User: The target is human EPS8L2: MHETSQYHVQHLATFIMDKSEAITSVDDAIRKLVQLSSKEKIWTQEMLLQVNDQSLRLLDIESQEELEDFPLPTVQRSQTVLNQLRYPSVLLLVCQDSEQSKPDVHFFHCDEVEAELVHEDIESALADCRLGKKMRPQTLKGHQEKIRQRQSILPPP

The starting nanobody is: EVQLVESGGGLVQPGGSLRLSCAASGFVFKSYAMSWVRQAPGKGLEWVATISQSGGATDYVDSVQGRFTISRDNAKKSLYLQMNSLRAEDTAVYYCAREKYHYVGWFVYFSNRGQGTLVTVSS

Backbone model:
Amino acid sequence: MHETSQYHVQHLATFIMDKSEAITSVDDAIRKLVQLSSKEKIWTQEMLLQVNDQSLRLLDIESQEELEDFPLPTVQRSQTVLNQLRYPSVLLLVCQDSEQSKPDVHFFHCDEVEAELVHEDIESALADCRLGKKMRPQTLKGHQEKIRQRQSILPPP
Amino acid sequence: EVQLVESGGGLVQPGGSLRLSCAASGFVFKSYAMSWVRQAPGKGLEWVATISQSGGATDYVDSVQGRFTISRDNAKKSLYLQMNSLRAEDTAVYYCAREKYHYVGWFVYFSNRGQGTLVTVSS
Repeated sequence: MHETSQYHVQHLATFIMDKSEAITSVDDAIRKLVQLSSKEKIWTQEMLLQVNDQSLRLLDIESQEELEDFPLPTVQRSQTVLNQLRYPSVLLLVCQDSEQSKPDVHFFHCDEVEAELVHEDIESALADCRLGKKMRPQTLKGHQEKIRQRQSILPPP
Repeated sequence: EVQLVESGGGLVQPGGSLRLSCAASGFVFKSYAMSWVRQAPGKGLEWVATISQSGGATDYVDSVQGRFTISRDNAKKSLYLQMNSLRAEDTAVYYCAREKYHYVGWFVYFSNRGQGTLVTVSS
């Protein structure tokens, strides 16, 4: 059983990986984030990132409200981005659940624990999940209790 | 429990002004970007404006740029939309909406919105 780990992080941005956003790769998303950072257009938000044996959870740091629950099978990629931004230690996560036609790329600054350590913890959880996947249902209780609703609105002109 | 309560809508003539307010409770207001969205009769939701957590950055749909001003008062847990030079096409129910976290680009994803306040612009 993986113990729950918790990290203080700053959410920097989330992008949809879609051709209409000119983001077809992680490298495209990183370049876009670097561009936003250089223009001081990053909107930071303090969060707690929890890593457990079933999911990655995002919580509001003050209220502890669950903002997001990413079941581990929906996490396609974890990667560090070091020293490419004015934020020296950045973690990215690529996530896509069954209701999404395109994945999201989430960027976090890891200010207390370096992104490499957070990434290693996530990779360990993902590896354990892959081994347990042959023995577990694909439906997780935490995932069933929270339904994220996306509301698409018209893009800015 | 997150609650968003809009007010300030009403009937106004073209060229007039209204100021919408949204009272927020049940969450740490200053930690969230906030948006106004609207729904004209028989139409889908249209994003109007978004303001960052601190109020230091704003963005608007082109059709309201220069006429509408989004603002917030984190001490009062309140969001505002000052609407000037109103036009008939601004007629809609206006909703205050909370984002969980910021998506960059063409989308706004909401965790919560209020009941709305009706703005009618007609002669």

Where does it sit?

Expert: It covers several target strands and the neighboring loops and helices. Its CDR1 lies near target Asp60 and Glu62, CDR2 meets target Trp43, and CDR3 runs along target Thr14 to Ile16. Numbering is sequential along each chain. Every structure and outcome here is computed, with effects judged by how a predicted interface scores and nothing measured in a lab.

User: What does V108L do?

Expert: This variant is expected to be a much stronger binder and becomes the current lead. Neither valine nor leucine at this CDR3 position touches the target consistently, and binder Trp106 loses a backbone hydrogen bond to target Glu21, so the contacts don't explain the gain.

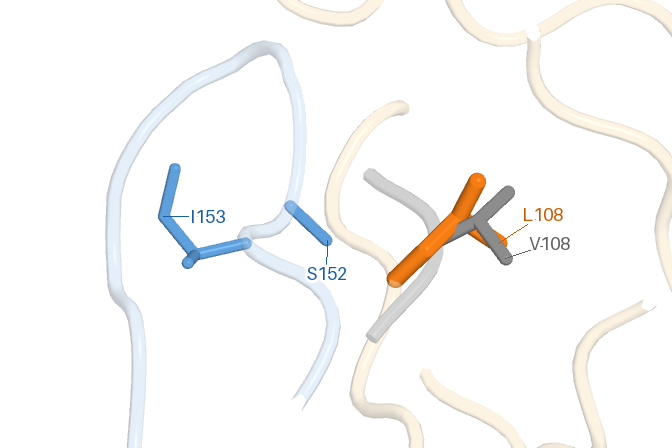
V108L near target Ser152 and Ile153, with the old side chain gray, the new one orange and target residues blue. In every panel, a dashed line is a polar contact in that particular model; the text follows the consensus of the predictions, so the two can differ.

User: What about V28E+K100Q?

Expert: The pair is far inferior by the score. In the lead, CDR1 Val28 rests against target Glu62, while CDR3 Lys100 contacts target Leu67 and Gln45. The variant cannot be placed reliably. Adding a negative charge and removing a positive one may suit this acidic region poorly, though neither substitution is isolated.

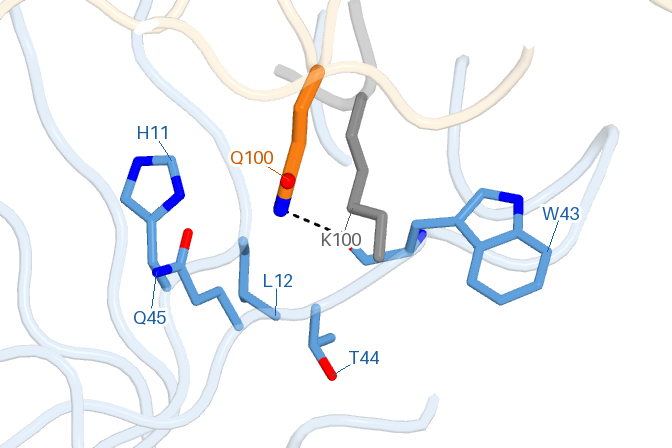
K100Q near target Trp43, Thr44 and Gln45, with the lead overlaid on the variant's pose.

User: And V28H+V104T?

Expert: Predicted binding is about the same, so the lead stays. The pose shifts, and binder His28 trades target Glu62 for contact with Ile61 and a backbone hydrogen bond to Asp60. In CDR3, Thr104 keeps valine's backbone pairing with target Thr14 and its packing against Phe15 and Leu36, plausibly because the two side chains share a branched shape.

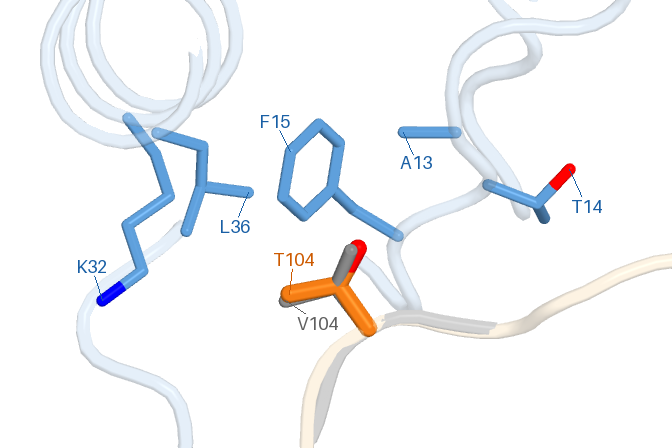
V104T beside target Thr14, Phe15 and Leu36.

User: How does V28T+A57S fare?

Expert: It is superior by the score, and both substitutions carry forward. Binder Thr28 still touches target Glu62 and adds a hydrogen bond to Asp60, while CDR2 Ser57 meets target Trp43 as alanine did. Binder Tyr32 also gains contact with target Gln45. A small hydroxyl side chain may suit the acidic loop, but the credit belongs to the pair.

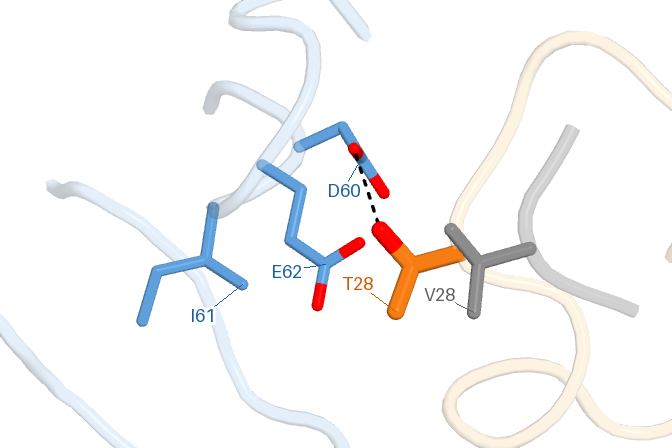
V28T beside target Asp60, Ile61 and Glu62.

User: What happens with T28V+G105A?

Expert: A much weaker binder is expected, so neither is kept. Binder Val28 touches target Glu62 and Ser63 but lacks the bond to Asp60. In CDR3, Gly105 only grazes target Glu21, whereas Ala105 meets target Ile16 and bonds to Gln149 through its backbone. The pose shifts. The lost bond, or reduced backbone freedom without glycine, could be responsible.

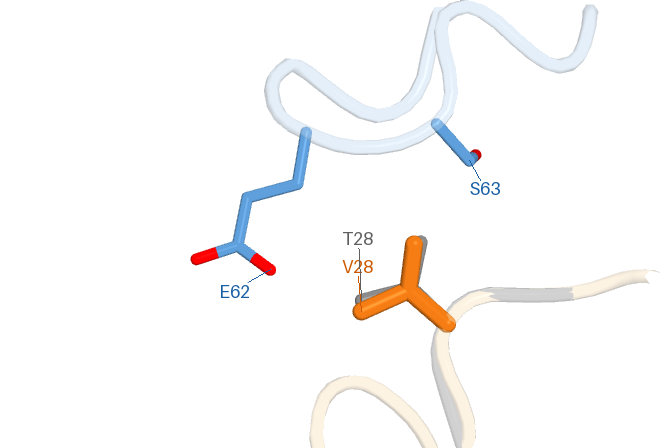
T28V near target Glu62 and Ser63, with the lead overlaid on the variant's pose.

User: And S31H?

Expert: The score is essentially level, and serine stays. This CDR1 serine skims target Gln45 and Glu46, and histidine only brushes Gln45, Ile61 and Glu62. The binder shifts and exchanges contacts elsewhere, with no apparent net benefit.

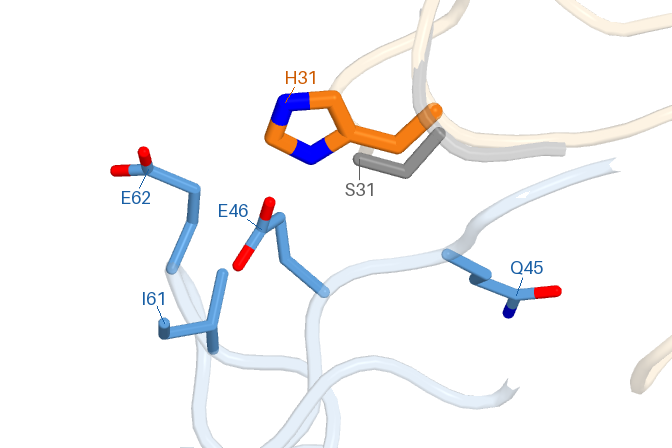
S31H near target Gln45, Glu46, Ile61 and Glu62.

User: What does W106F do?

Expert: It is expected to bind about as well, leaving the lead unchanged. In the lead, CDR3 Trp106 lightly touches target Glu21 and Leu154. Phenylalanine lies against target Leu154 and Pro155 and pairs with the backbone of Ile153. Losses elsewhere, including binder Tyr32's contact with target Gln45, may offset these gains.

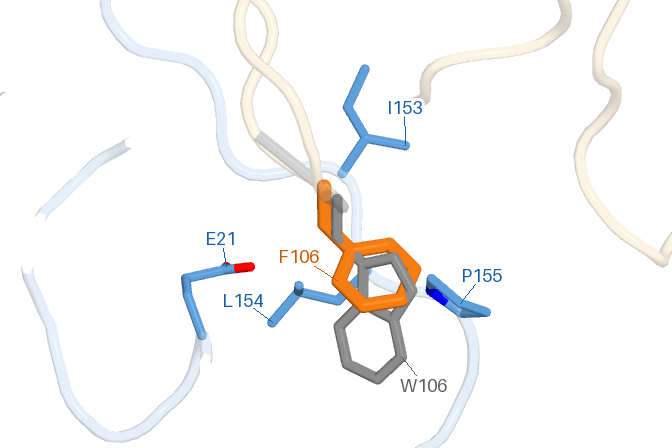
W106F with target Glu21, Ile153, Leu154 and Pro155.

User: How about S31M?

Expert: By the score it is far inferior, and it is dropped. Methionine packs against target Glu46, which serine scarcely reaches, but the pose moves and binder Lys100 loses its hydrogen bonds with target Gln45 and Leu67. Fitting a long nonpolar side chain beside these polar residues may disturb the surrounding interface.

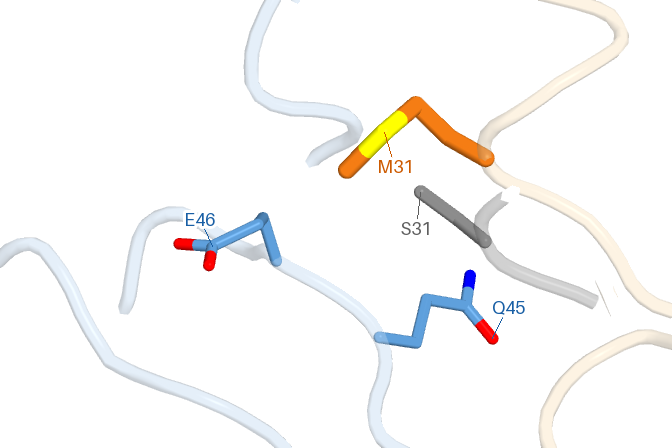
S31M beside target Gln45 and Glu46.

User: And S31N?

Expert: This one is expected to be a stronger binder and becomes the current lead. Where serine makes only glancing contact, asparagine settles against target Gln45 and Glu46 and hydrogen-bonds to the Glu46 backbone. Its short amide seems to offer a mix of reach and polarity that serine, histidine and methionine lack.

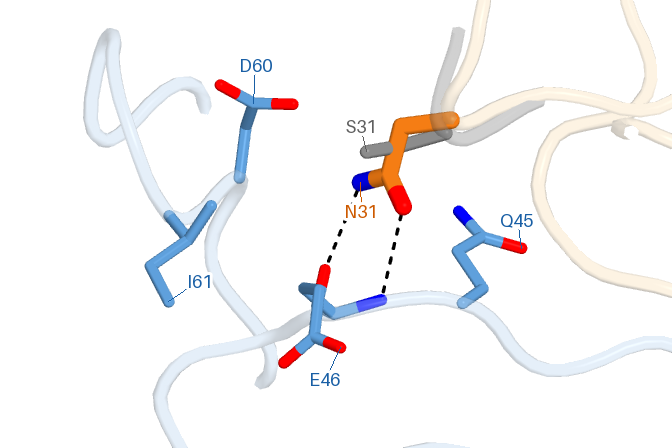
S31N with target Gln45, Glu46, Asp60 and Ile61.

User: What about Y101E?

Expert: The prediction is a much weaker binder, so the lead stands. CDR3 Tyr101 nestles among target His11, Thr14, Met47, Glu68 and His106, and hydrogen-bonds to Glu68. Glutamate yields no dependable pose, probably because it removes the ring's packing and brings a negative charge toward target Glu68.

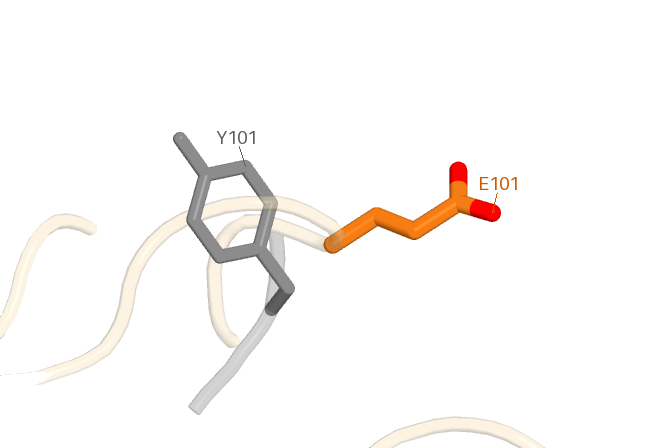
Y101E, with the lead overlaid on the variant's pose and no target residue drawn.

User: How does Y101W compare?

Expert: It is far inferior to the lead by the score and is not kept. Its placement is too uncertain to assign contacts. Tryptophan is aromatic, but its double ring may be too bulky for the space tyrosine fills.

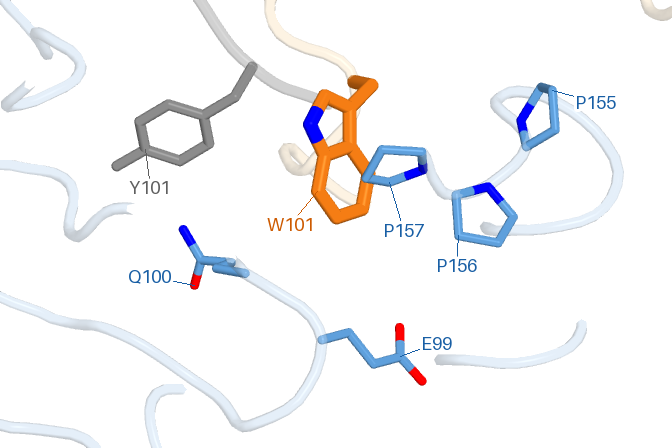
Y101W near target Glu99, Gln100 and Pro155 to Pro157, with the lead overlaid on the variant's pose.

User: What happens with R98V?

Expert: A much weaker binder is expected, and arginine stays. At the base of CDR3, Arg98 forms a salt bridge with target Glu65. Short, uncharged valine cannot do that, which may be why no trustworthy pose emerges, although the loop's shape could also change.

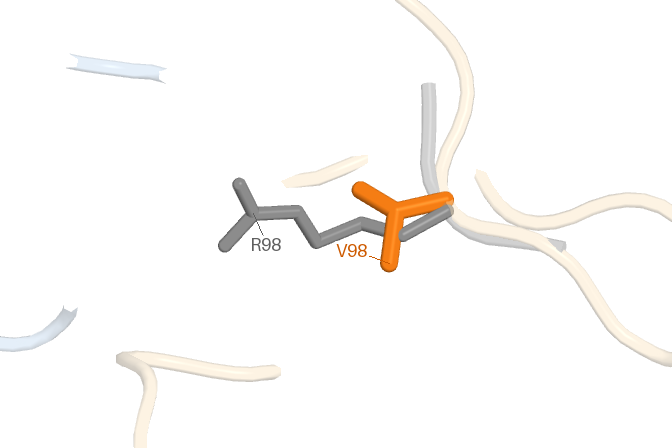
R98V, with the lead overlaid on the variant's pose and no target residue drawn.

User: And Y101F?

Expert: It is slightly inferior by the score, so tyrosine remains. Phenylalanine keeps tyrosine's packing partners and adds target Leu58, but loses the hydrogen bond to target Glu68. This suggests that the ring does most of the work and the hydroxyl adds a little.

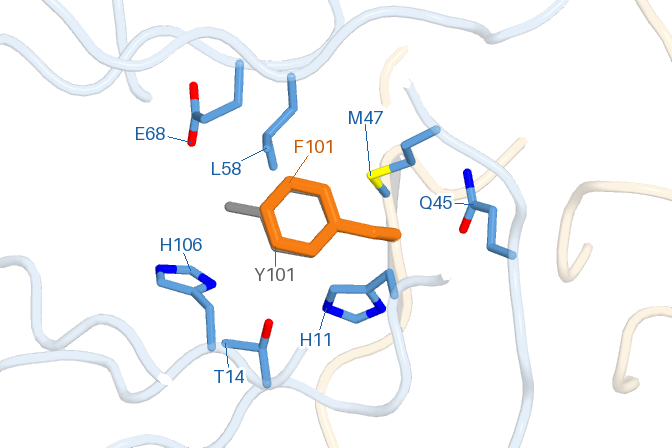
Y101F among target His11, Thr14, Met47, Leu58, Glu68 and His106.

User: What does Y101K do?

Expert: It is expected to be a much weaker binder and is set aside. Tyrosine's well-defined contacts give way to an uncertain pose. Lysine could in principle pair with target Glu68, but a flexible, charged chain apparently cannot replace a ring that fits.

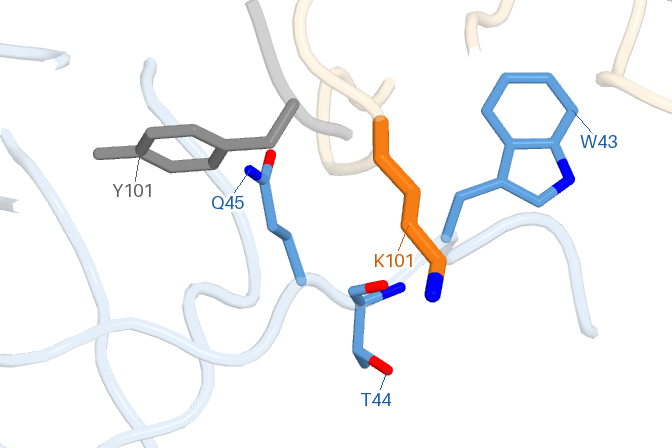
Y101K near target Trp43, Thr44 and Gln45, with the lead overlaid on the variant's pose.

User: Which variant ranks highest overall?

Expert: V28T+S31N+A57S+V108L, which is expected to be a much stronger binder than the start and has a confidently predicted interface. Its sequence is: EVQLVESGGGLVQPGGSLRLSCAASGFTFKNYAMSWVRQAPGKGLEWVATISQSGGSTDYVDSVQGRFTISRDNAKKSLYLQMNSLRAEDTAVYYCAREKYHYVGWFLYFSNRGQGTLVTVSS

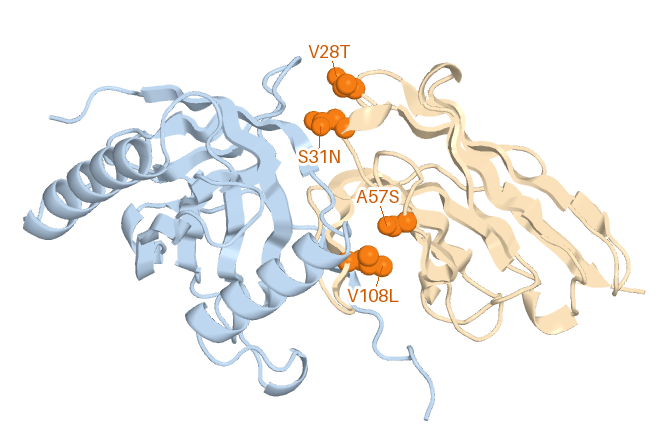
The whole complex, with the target pale blue, the binder pale orange and the side chains that differ from the start as orange spheres.

User: What does this target want from a binder?

Expert: The predictions favor a CDR3 with a single six-membered aromatic ring at 101, preferably tyrosine, and arginine at 98 facing target Glu65. Leucine outranks valine at binder 108, for unclear reasons. In CDR1, they favor asparagine at 31 to reach the backbone of target Glu46, and threonine at 28 beside the acidic loop, though its gain is seen only together with binder Ser57.

The modelled interface also rests on binder His102 and Val104 pairing with the backbone of target Thr14, binder Tyr103 bonding to target Asp104, and CDR2 gathering around target Trp43. Binder position 106 accepts tryptophan or phenylalanine.

The predictions argue against charged or oversized side chains at binder 101, valine at 98, methionine at 31, and the pairs V28E+K100Q and T28V+G105A.